How does a small helical protein grip a surface where greasy side chains lie among charged and polar ones? It has to cover the nonpolar patches without stranding charges away from water or a partner. That is the problem posed by this site on the nucleoside diphosphate kinase regulator from Burkholderiaceae.

The target sequence: MTATKTNTATLYLTELDVTRLERIASRADSAQLEDMLDSLLARATIVAPEEIPTDVVTMNTRLVCNLPGEQAPRNWTLVYPDAADFDAGRLSVLSPVGQALLGARAGQTVSYRLPDGREQQVSVAGIAFQPEASGQYTL

The starting design, a 75-residue minibinder: SNELLKLALAPPKGKLAIEYFELMFDVQEIFSKYPNEEYIKELIEILKEIKEKKTEAAVKKFKKFVEKLKKKVNQ

In silico complex, binder last:
């Protein structure tokens, strides 16, 4: 329970992304991560990668985000922890923002918490690259 | 505002990243219920050190800080 989405649209996840997230949670020996994943899966409709809507933020999706108070949008790629590099725009799915973005749809605004406990919003202005939309079902 | 987000999103590498985000979620929850400006300033300095040094020792300071906060709110 780390992020709040402000839209009632269906939350889609791919089977592969779920499998990989489950593996990470199992290896981490982290009750907190297990609880996060359980909460996510309770809300999700899980589909084959070939069936995911093209406007869904999946793992390895590059998206364009708008943040409050910033005039220029940010380009982020949502990645697994081992590939994370904030300066390169690769945002870990385990981060508060990353967890809020997984499964979000283009046009949605999602909420996350800052370290000081305040809620903040990020808008998904668009998807620049979704692996599944490009036929890359196992990226 | 944006500085705080940048600090939160620049974890150390490897297995320290998982612990870092676990601590981050703990402190976010604590301060959402029990905001405290003095402790938040202390957190910011800890996060700056982690961003600059990215060491296990810096993350350990974060862990001890969160443990201190948990004890205070459980009193």
């Amino acid at each position: 329970m780390t992020a709040t989405k402000t839209n009632t649209a269906t939350l889609y996840l791919t089977e592969l992304d779920v499998t990989r997230l489950e593996r990470i949670a199992s290896r981490a020996d982290s009750a907190q991560l297990e609880d996060m994943l359980d909460s996510l899966l309770a809300r999700a409709t899980i589909v084959a990668p070939e069936e995911i809507p093209t406007d869904v933020v999946t793992m390895n999706t590059r998206l364009v985000c708008n943040l409050p108070g910033e005039q220029a949008p940010r380009n982020w790629t949502l990645v697994y922890p081992d590939a994370a590099d904030f300066d390169a725009g690769r945002l870990s799915v385990l981060s508060p923002v990353g967890q809020a973005l997984l499964g979000a749809r283009a046009g949605q605004t999602v909420s996350y918490r800052l370290p000081d406990g305040r809620e903040q919003q990020v808008s998904v202005a668009g998807i620049a690259f979704q692996p599944e939309a490009s036929g890359q079902y196992t990226l | 505002s944006n500085e705080l987000l940048k600090l939160a999103l620049a974890p150390p590498k490897g297995k320290l990243a998982i612990e870092y985000f676990e601590l981050m979620f703990d402190v976010q929850e604590i301060f959402s219920k029990y905001p405290n400006e003095e402790y938040i300033k202390e957190l910011i300095e800890i996060l700056k050190e982690i961003k600059e040094k990215k060491t296990e020792a810096a993350v350990k300071k974060f862990k001890k800080f969160v443990e201190k906060l948990k004890k205070k709110v459980n009193q």

All structures and outcomes here come from computation, and none from experiment. Each candidate makes one or two swaps in the incumbent, the best binder so far, and only swaps that yield a new incumbent carry forward.

## Candidate 1

What happens with serine in place of Asp26, which hydrogen-bonds to the target's Gln32, and methionine in place of Leu47, which rests on its Pro115?

Predicted affinity is higher, and this becomes the incumbent. The serine only grazes Gln32, while the methionine stays on Pro115. A flexible side chain may fit the proline ring better, or shedding a charge may help; neither swap is isolated here.

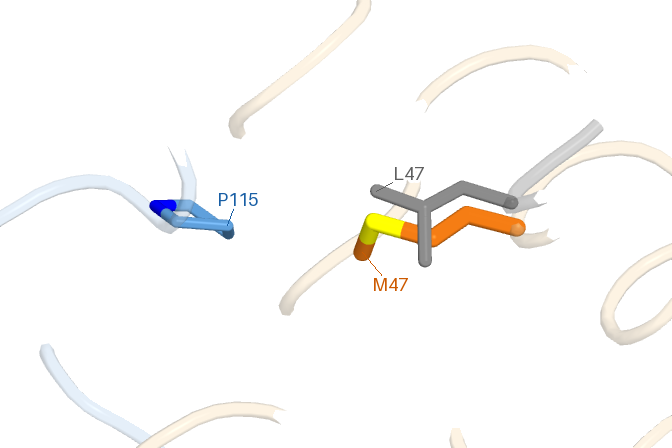
Methionine in place of Leu47 beside target Pro115, with the old side chain gray, the new one orange and target residues blue. Only one of the repeated predictions is pictured each time, with dashes for its possible hydrogen bonds; the text follows the consensus of the predictions, so the two can differ.

## Candidate 2

Binder Leu5 touches target Tyr112 and Leu114, and binder Phe21 covers target Ser92, Leu94, Ser95 and Pro96. What follows from histidine in place of Leu5 and tyrosine in place of Phe21?

The candidate is predicted to bind far more weakly. Histidine keeps both partners, adds target Leu67 and hydrogen-bonds to Tyr112, while the new tyrosine loses Ser92. Both swaps bring polar groups into close packing, where losing their water may cost more than one hydrogen bond repays.

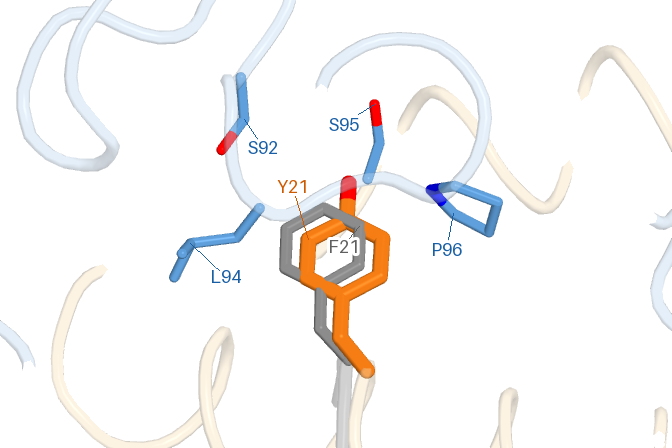
Tyrosine in place of Phe21, with target Ser92, Leu94, Ser95 and Pro96.

## Candidate 3

How does the binder fare with phenylalanine in place of Asn2, a loop residue hydrogen-bonded to target Glu70, and threonine in place of Ser26, which grazes target Gln32?

Predicted affinity is about the same, so the incumbent stays. The ring lies against target Leu67 and Arg74, and threonine remains peripheral. New packing may offset the lost hydrogen bond.

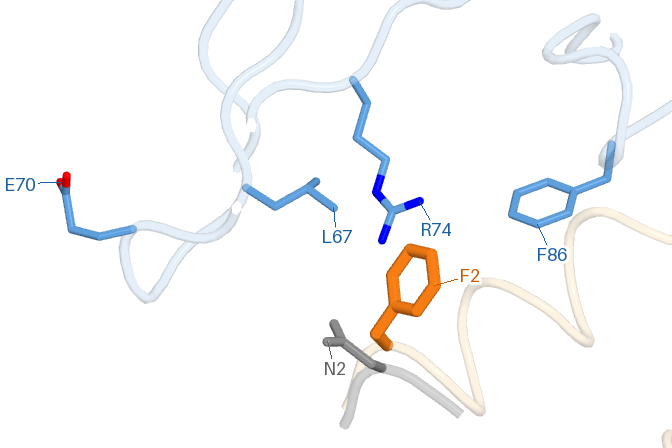
Phenylalanine in place of Asn2, with target Leu67, Glu70 and Arg74.

## Candidate 4

Binder Leu9 sits among target Trp76, Phe86, Leu91 and Val97, while binder Glu22 hydrogen-bonds to target Ser30 and Gln32. What about phenylalanine in place of Leu9 and alanine in place of Glu22?

Predicted affinity is lower. Phenylalanine keeps the same neighbors, but alanine scarcely reaches either partner. Crowding by the ring or the missing hydrogen bonds could be responsible.

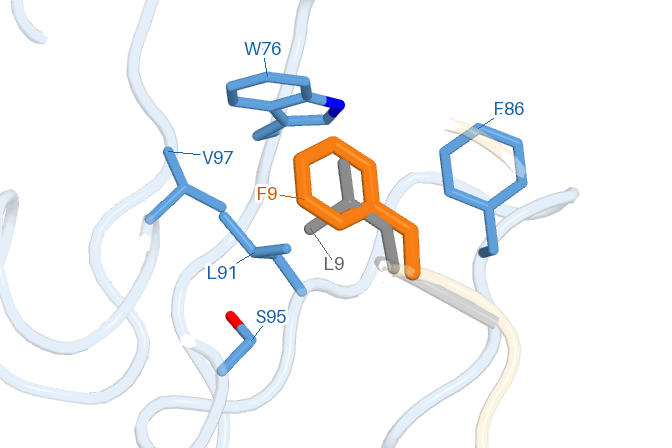
Phenylalanine in place of Leu9, among target Trp76, Phe86, Leu91 and Val97.

## Candidate 5

What comes of methionine in place of Leu4, which touches target Pro115 and Asp116, and isoleucine in place of Leu43, also against Pro115?

This pair is predicted to bind more weakly. Methionine adds target Leu114, but isoleucine makes no lasting contact. Branching nearer the backbone may keep it from reaching the proline, though either swap could carry the cost.

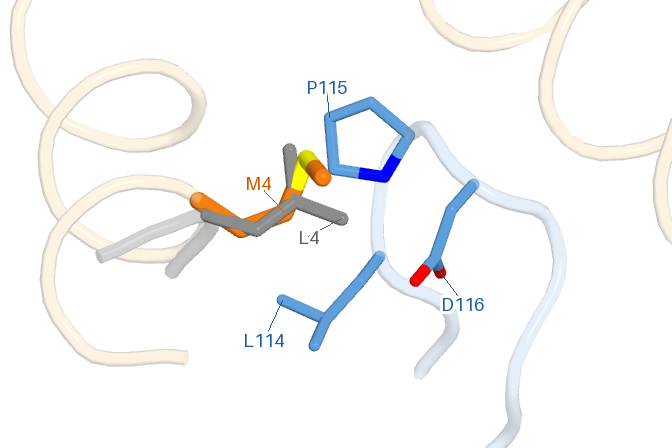
Methionine in place of Leu4, with target Leu114, Pro115 and Asp116.

## Candidate 6

On binder helix 2, Phe21 covers the patch around target Leu94, and Glu22 bonds to target Ser30 and Gln32. What do methionine in place of Phe21 and glutamine in place of Glu22 do?

Predicted affinity is lower. Methionine retains target Leu94 and Ser95 but loses Ser92 and Pro96, and glutamine keeps only the Ser30 bond. A slender chain probably covers this patch less well than a flat ring.

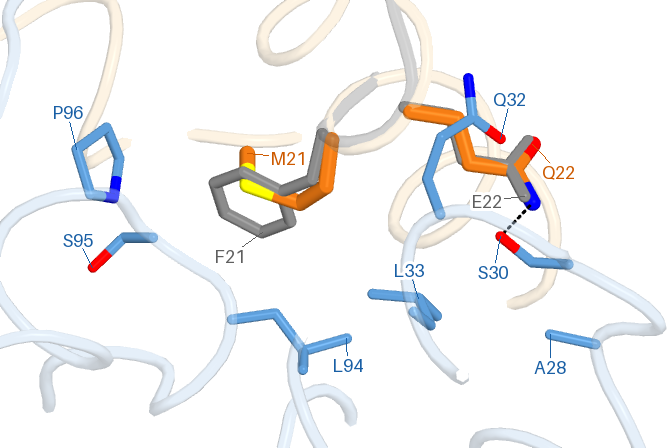
Methionine in place of Phe21 and glutamine in place of Glu22, with target Ser30, Gln32, Leu94 and Ser95.

## Candidate 7

How does alanine in place of Leu4, on helix 1 against target Pro115 and Asp116, affect the design?

It is predicted to bind more weakly. The methyl group just brushes Pro115, so alanine plausibly gives up packing with nothing gained elsewhere.

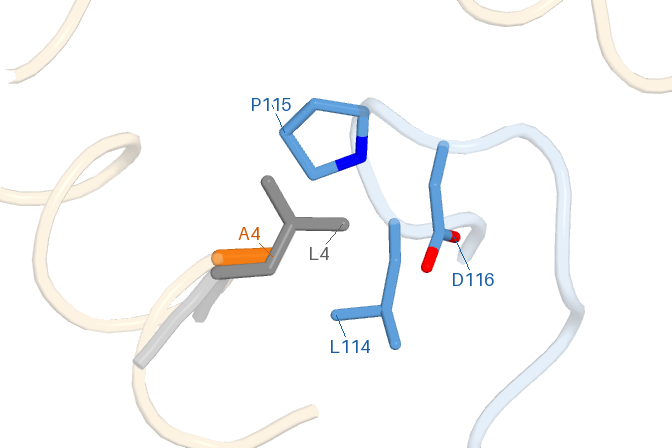
Alanine in place of Leu4, with target Leu114, Pro115 and Asp116.

## Candidate 8

Binder Lys6 leans on target Phe86. What happens when its charge is reversed, with glutamate in place of Lys6?

The candidate is predicted to bind more tightly and becomes the incumbent. Glutamate still touches Phe86 and forms a salt bridge with target Arg74. That attraction apparently outweighs repulsion from the target's nearby Glu70. Binder Lys13 also gains a hydrogen bond to the backbone of target Ala84.

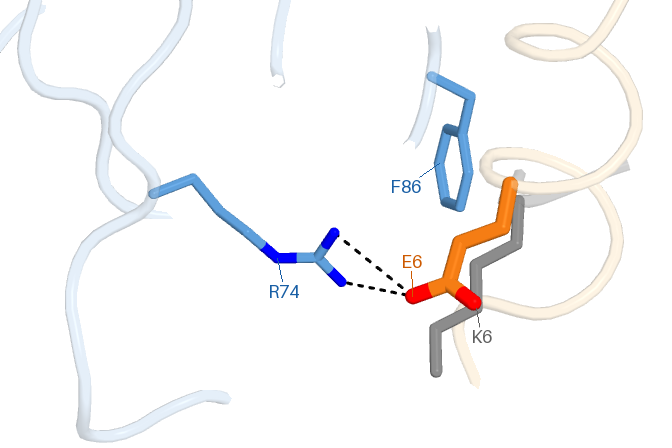
Glutamate in place of Lys6, with target Arg74 and Phe86.

## Candidate 9

What results from leucine in place of Ala10, a loop residue against target Phe86, and leucine in place of Ile40, on helix 3 against target Asp116?

Predicted affinity is much lower. Both leucines keep the old partners, so the contacts do not explain the drop.

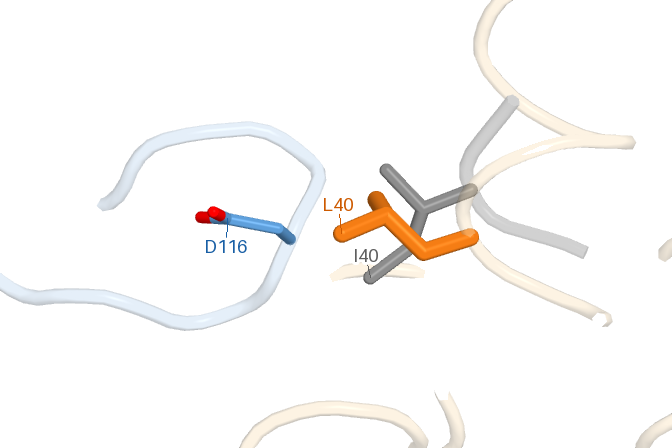
Leucine in place of Ile40, beside target Asp116.

## Candidate 10

Binder Leu5 now nestles against target Leu67, Val97 and Tyr112. Does an isomer, isoleucine in place of Leu5, make a difference?

It does: the design is predicted to bind more weakly. Isoleucine leaves those partners and touches only target Leu114. Since size and greasiness are nearly unchanged, shape is the likely cause.

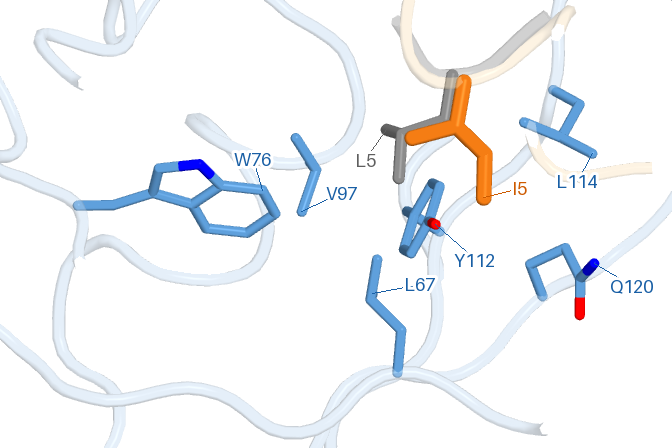
Isoleucine in place of Leu5, with target Leu67, Val97, Tyr112 and Leu114.

## Candidate 11

What about leucine in place of Ala10, beside target Phe86, together with leucine in place of Met47, beside target Pro115?

Predicted affinity is lower. Both contacts persist, leaving no evident cause. Leucine at position 10 is common to this loss and that of candidate 9, which makes it suspect, but each time it has company.

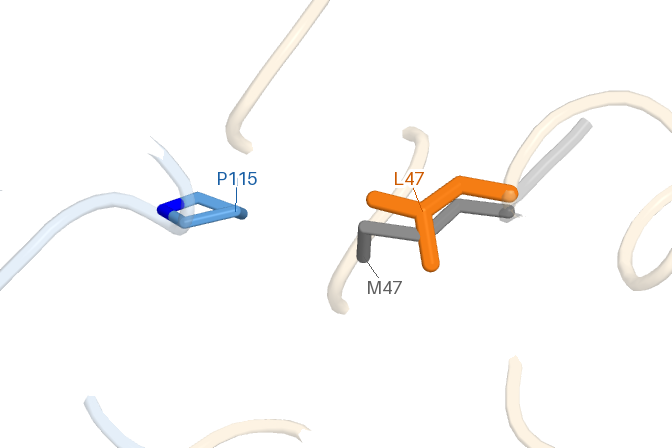
Leucine in place of Met47, beside target Pro115.

## Candidate 12

Binder Glu22 hydrogen-bonds to target Ser30 and lies against Gln32. What is the effect of the shorter aspartate in place of Glu22?

Predicted affinity hardly moves, and the incumbent stands. Aspartate loses Gln32 but touches Ser30 and keeps that bond, which may be all this position needs.

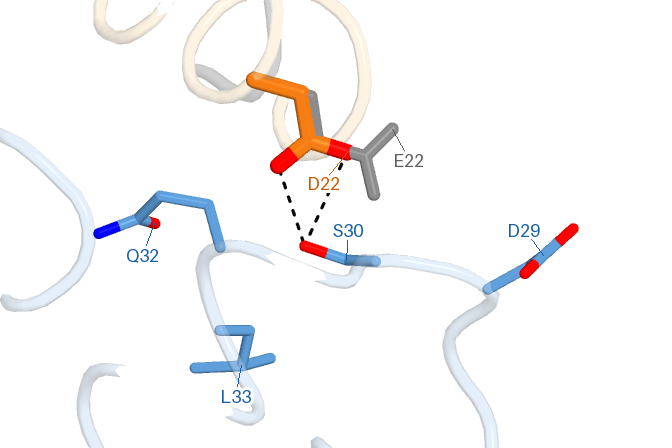
Aspartate in place of Glu22, with target Asp29, Ser30 and Gln32.

## Candidate 13

And what of neutral glutamine in place of Glu22, the same partner of target Ser30 and Gln32?

This candidate is predicted to bind about as tightly, and is not kept. The Ser30 bond survives, so the charge seems dispensable. This also points to the methionine as the likely liability in candidate 6.

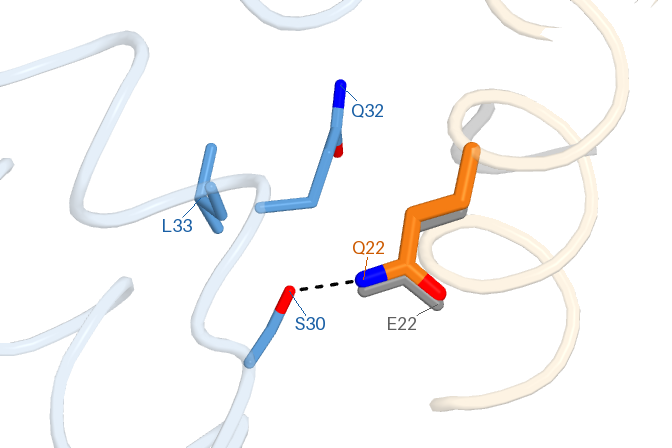
Glutamine in place of Glu22, with target Ser30, Gln32 and Leu33.

## Candidate 14

Binder Ala10 touches only target Phe86. How does histidine in place of Ala10 fare?

Predicted affinity is higher, making this the incumbent. Histidine stays against Phe86 and hydrogen-bonds to target Asp87. Its polar ring probably suits an aromatic neighbor and an acidic one at once, as leucine cannot. Binder Asn2 also gains contacts with target Leu67 and Pro68.

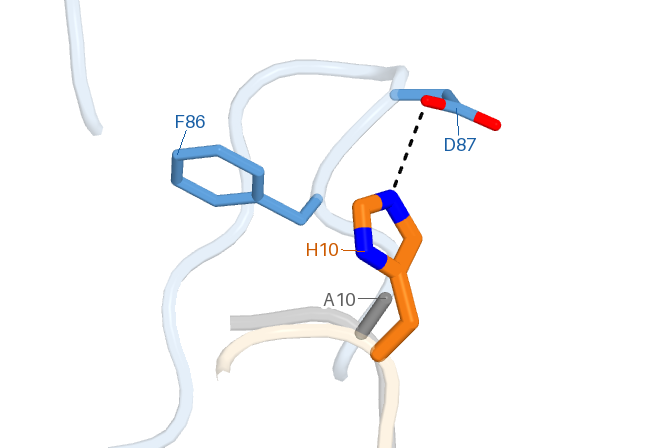
Histidine in place of Ala10, with target Phe86 and Asp87.

## Candidate 15

What follows from lysine in place of Leu5, now surrounded by target Leu67, Val97, Tyr112 and Leu114?

The design is predicted to bind far more weakly. Lysine forms a salt bridge with target Glu70 and reaches Gln120, but leaves Val97 and Tyr112, and binder Asn2 loses its contacts. An ion pair seems a poor trade for a well-fitted nonpolar side chain.

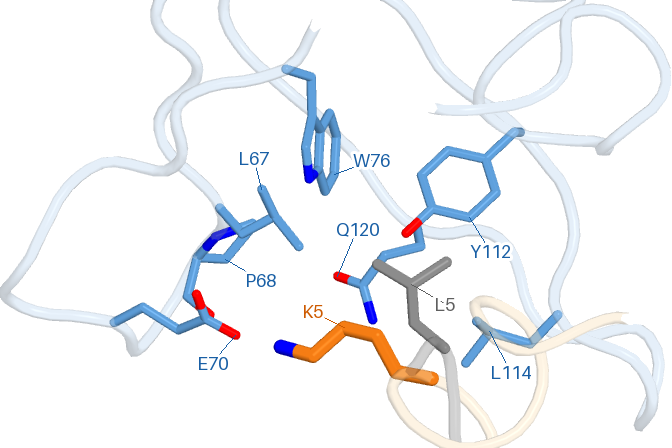
Lysine in place of Leu5, with target Leu67, Glu70, Tyr112 and Gln120.

## Candidate 16

Binder Asn2 touches target Leu67 and hydrogen-bonds to Glu70 and the Pro68 backbone. What happens with aspartate in place of Asn2?

Predicted affinity is lower. Aspartate exchanges those contacts for a salt bridge with target Arg118, and binder helix 1 loses some packing. Unlike an amide, a carboxylate cannot donate hydrogen bonds, and Glu70 probably repels it.

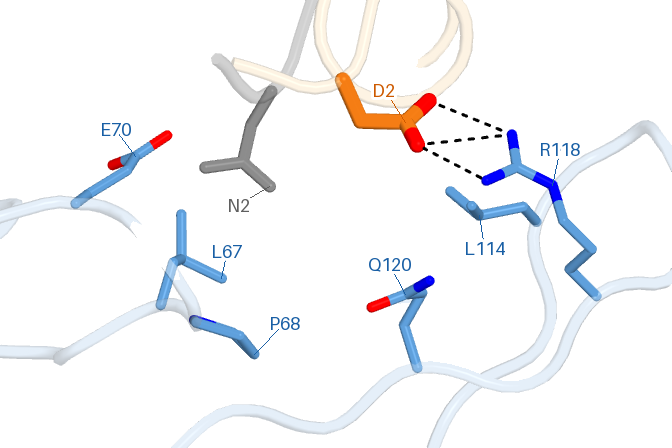
Aspartate in place of Asn2, with target Leu67, Pro68, Glu70 and Arg118.

## Candidate 17

What if two side chains trade places, with phenylalanine in place of Leu4, against target Pro115 and Asp116, and leucine in place of Phe21, over the patch around target Leu94?

Predicted affinity is much lower. The new ring adds target Leu114, but the new leucine holds only Leu94. Lost coverage at position 21 would echo candidate 6, although bulk at position 4 may contribute.

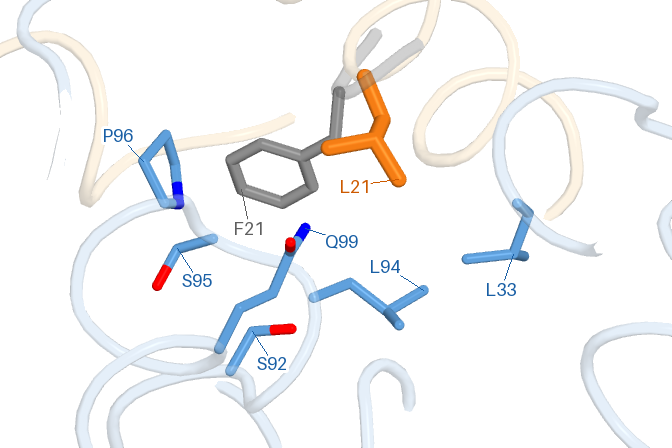
Leucine in place of Phe21, with target Ser92, Leu94, Ser95 and Pro96.

## Candidate 18

What comes of glutamine in place of Asn2, the partner of target Leu67, Pro68 and Glu70, and glutamine in place of Phe31, which lies on target Asp116?

Binding is predicted to be far weaker. Position 2 keeps only its Glu70 bond, position 31 still meets Asp116, and helix 1 sheds some contacts. The longer amide may fit poorly, or the lost ring may support the binder's fold.

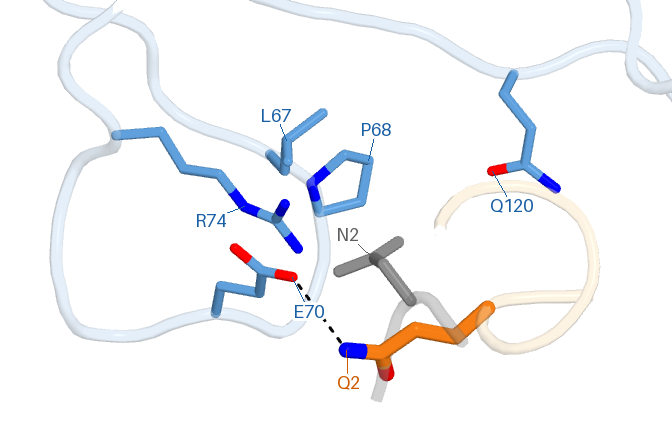
Glutamine in place of Asn2, with target Leu67, Pro68 and Glu70.

## Candidate 19

How does the binder respond to aspartate in place of Leu4, which rests on target Pro115 and Asp116?

Predicted affinity is essentially unchanged, and the incumbent remains. The new aspartate loses that packing and sits near the like charge of Asp116. Binder Gln28 meanwhile gains contact with target Leu114 and a bond to the Arg113 backbone. These may compensate, but the contacts do not fully explain why aspartate is tolerated and alanine is not.

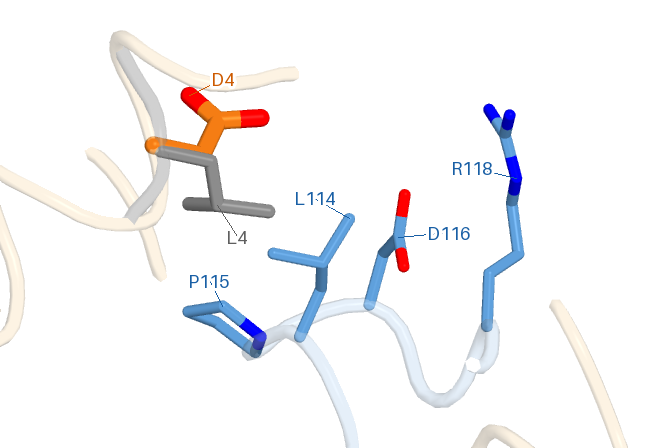
Aspartate in place of Leu4, with target Pro115, Asp116 and Arg118.

## What the predictions favor

The best design is candidate 14, predicted to bind far more tightly than the start. It carries serine in place of Asp26, methionine in place of Leu47, glutamate in place of Lys6 and histidine in place of Ala10.

Its sequence: SNELLELALHPPKGKLAIEYFELMFSVQEIFSKYPNEEYIKELIEIMKEIKEKKTEAAVKKFKKFVEKLKKKVNQ

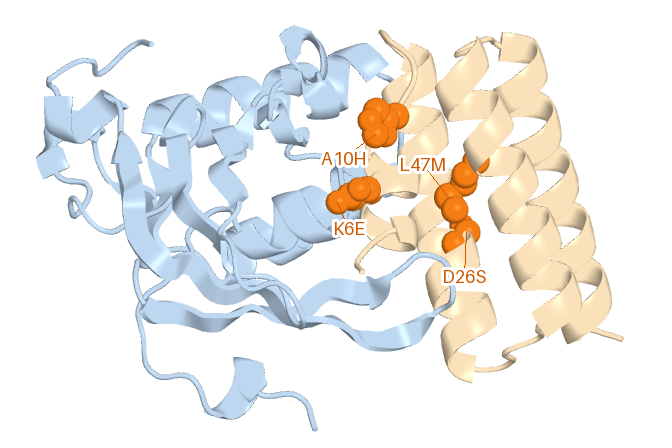
The final complex, with the target pale blue, the binder pale orange and side chains that differ from the start as orange spheres.

The predictions favor a closely fitted nonpolar center. Binder Leu5 and Leu9 meet the hydrophobic patch around target Val97, and position 5 prefers leucine even to its isomer. Binder Phe21 spans the stretch from target Ser92 to Pro96, and every candidate replacing it has lower predicted affinity, though each includes a second swap. Binder Ala8, Met24, Gln28, Leu43 and Met47 gather around target Pro115, with binder Phe31 and Ile40 against Asp116; their individual contributions are not isolated.

Around this center, the predictions favor polar groups matched to their neighbors: an acid at position 6 for target Arg74, histidine at 10 for target Phe86 and Asp87, and asparagine at 2, where phenylalanine also appears tolerable. Position 22 accepts several side chains that hydrogen-bond to target Ser30, and position 4 accepts leucine or aspartate.

They argue against alanine at 4, an acid at 2, a charge or an early branch at 5, and probably leucine at 10 or a smaller side chain at 21. A new salt bridge raises predicted affinity here when the surrounding packing largely survives, and accompanies a loss when that packing is displaced.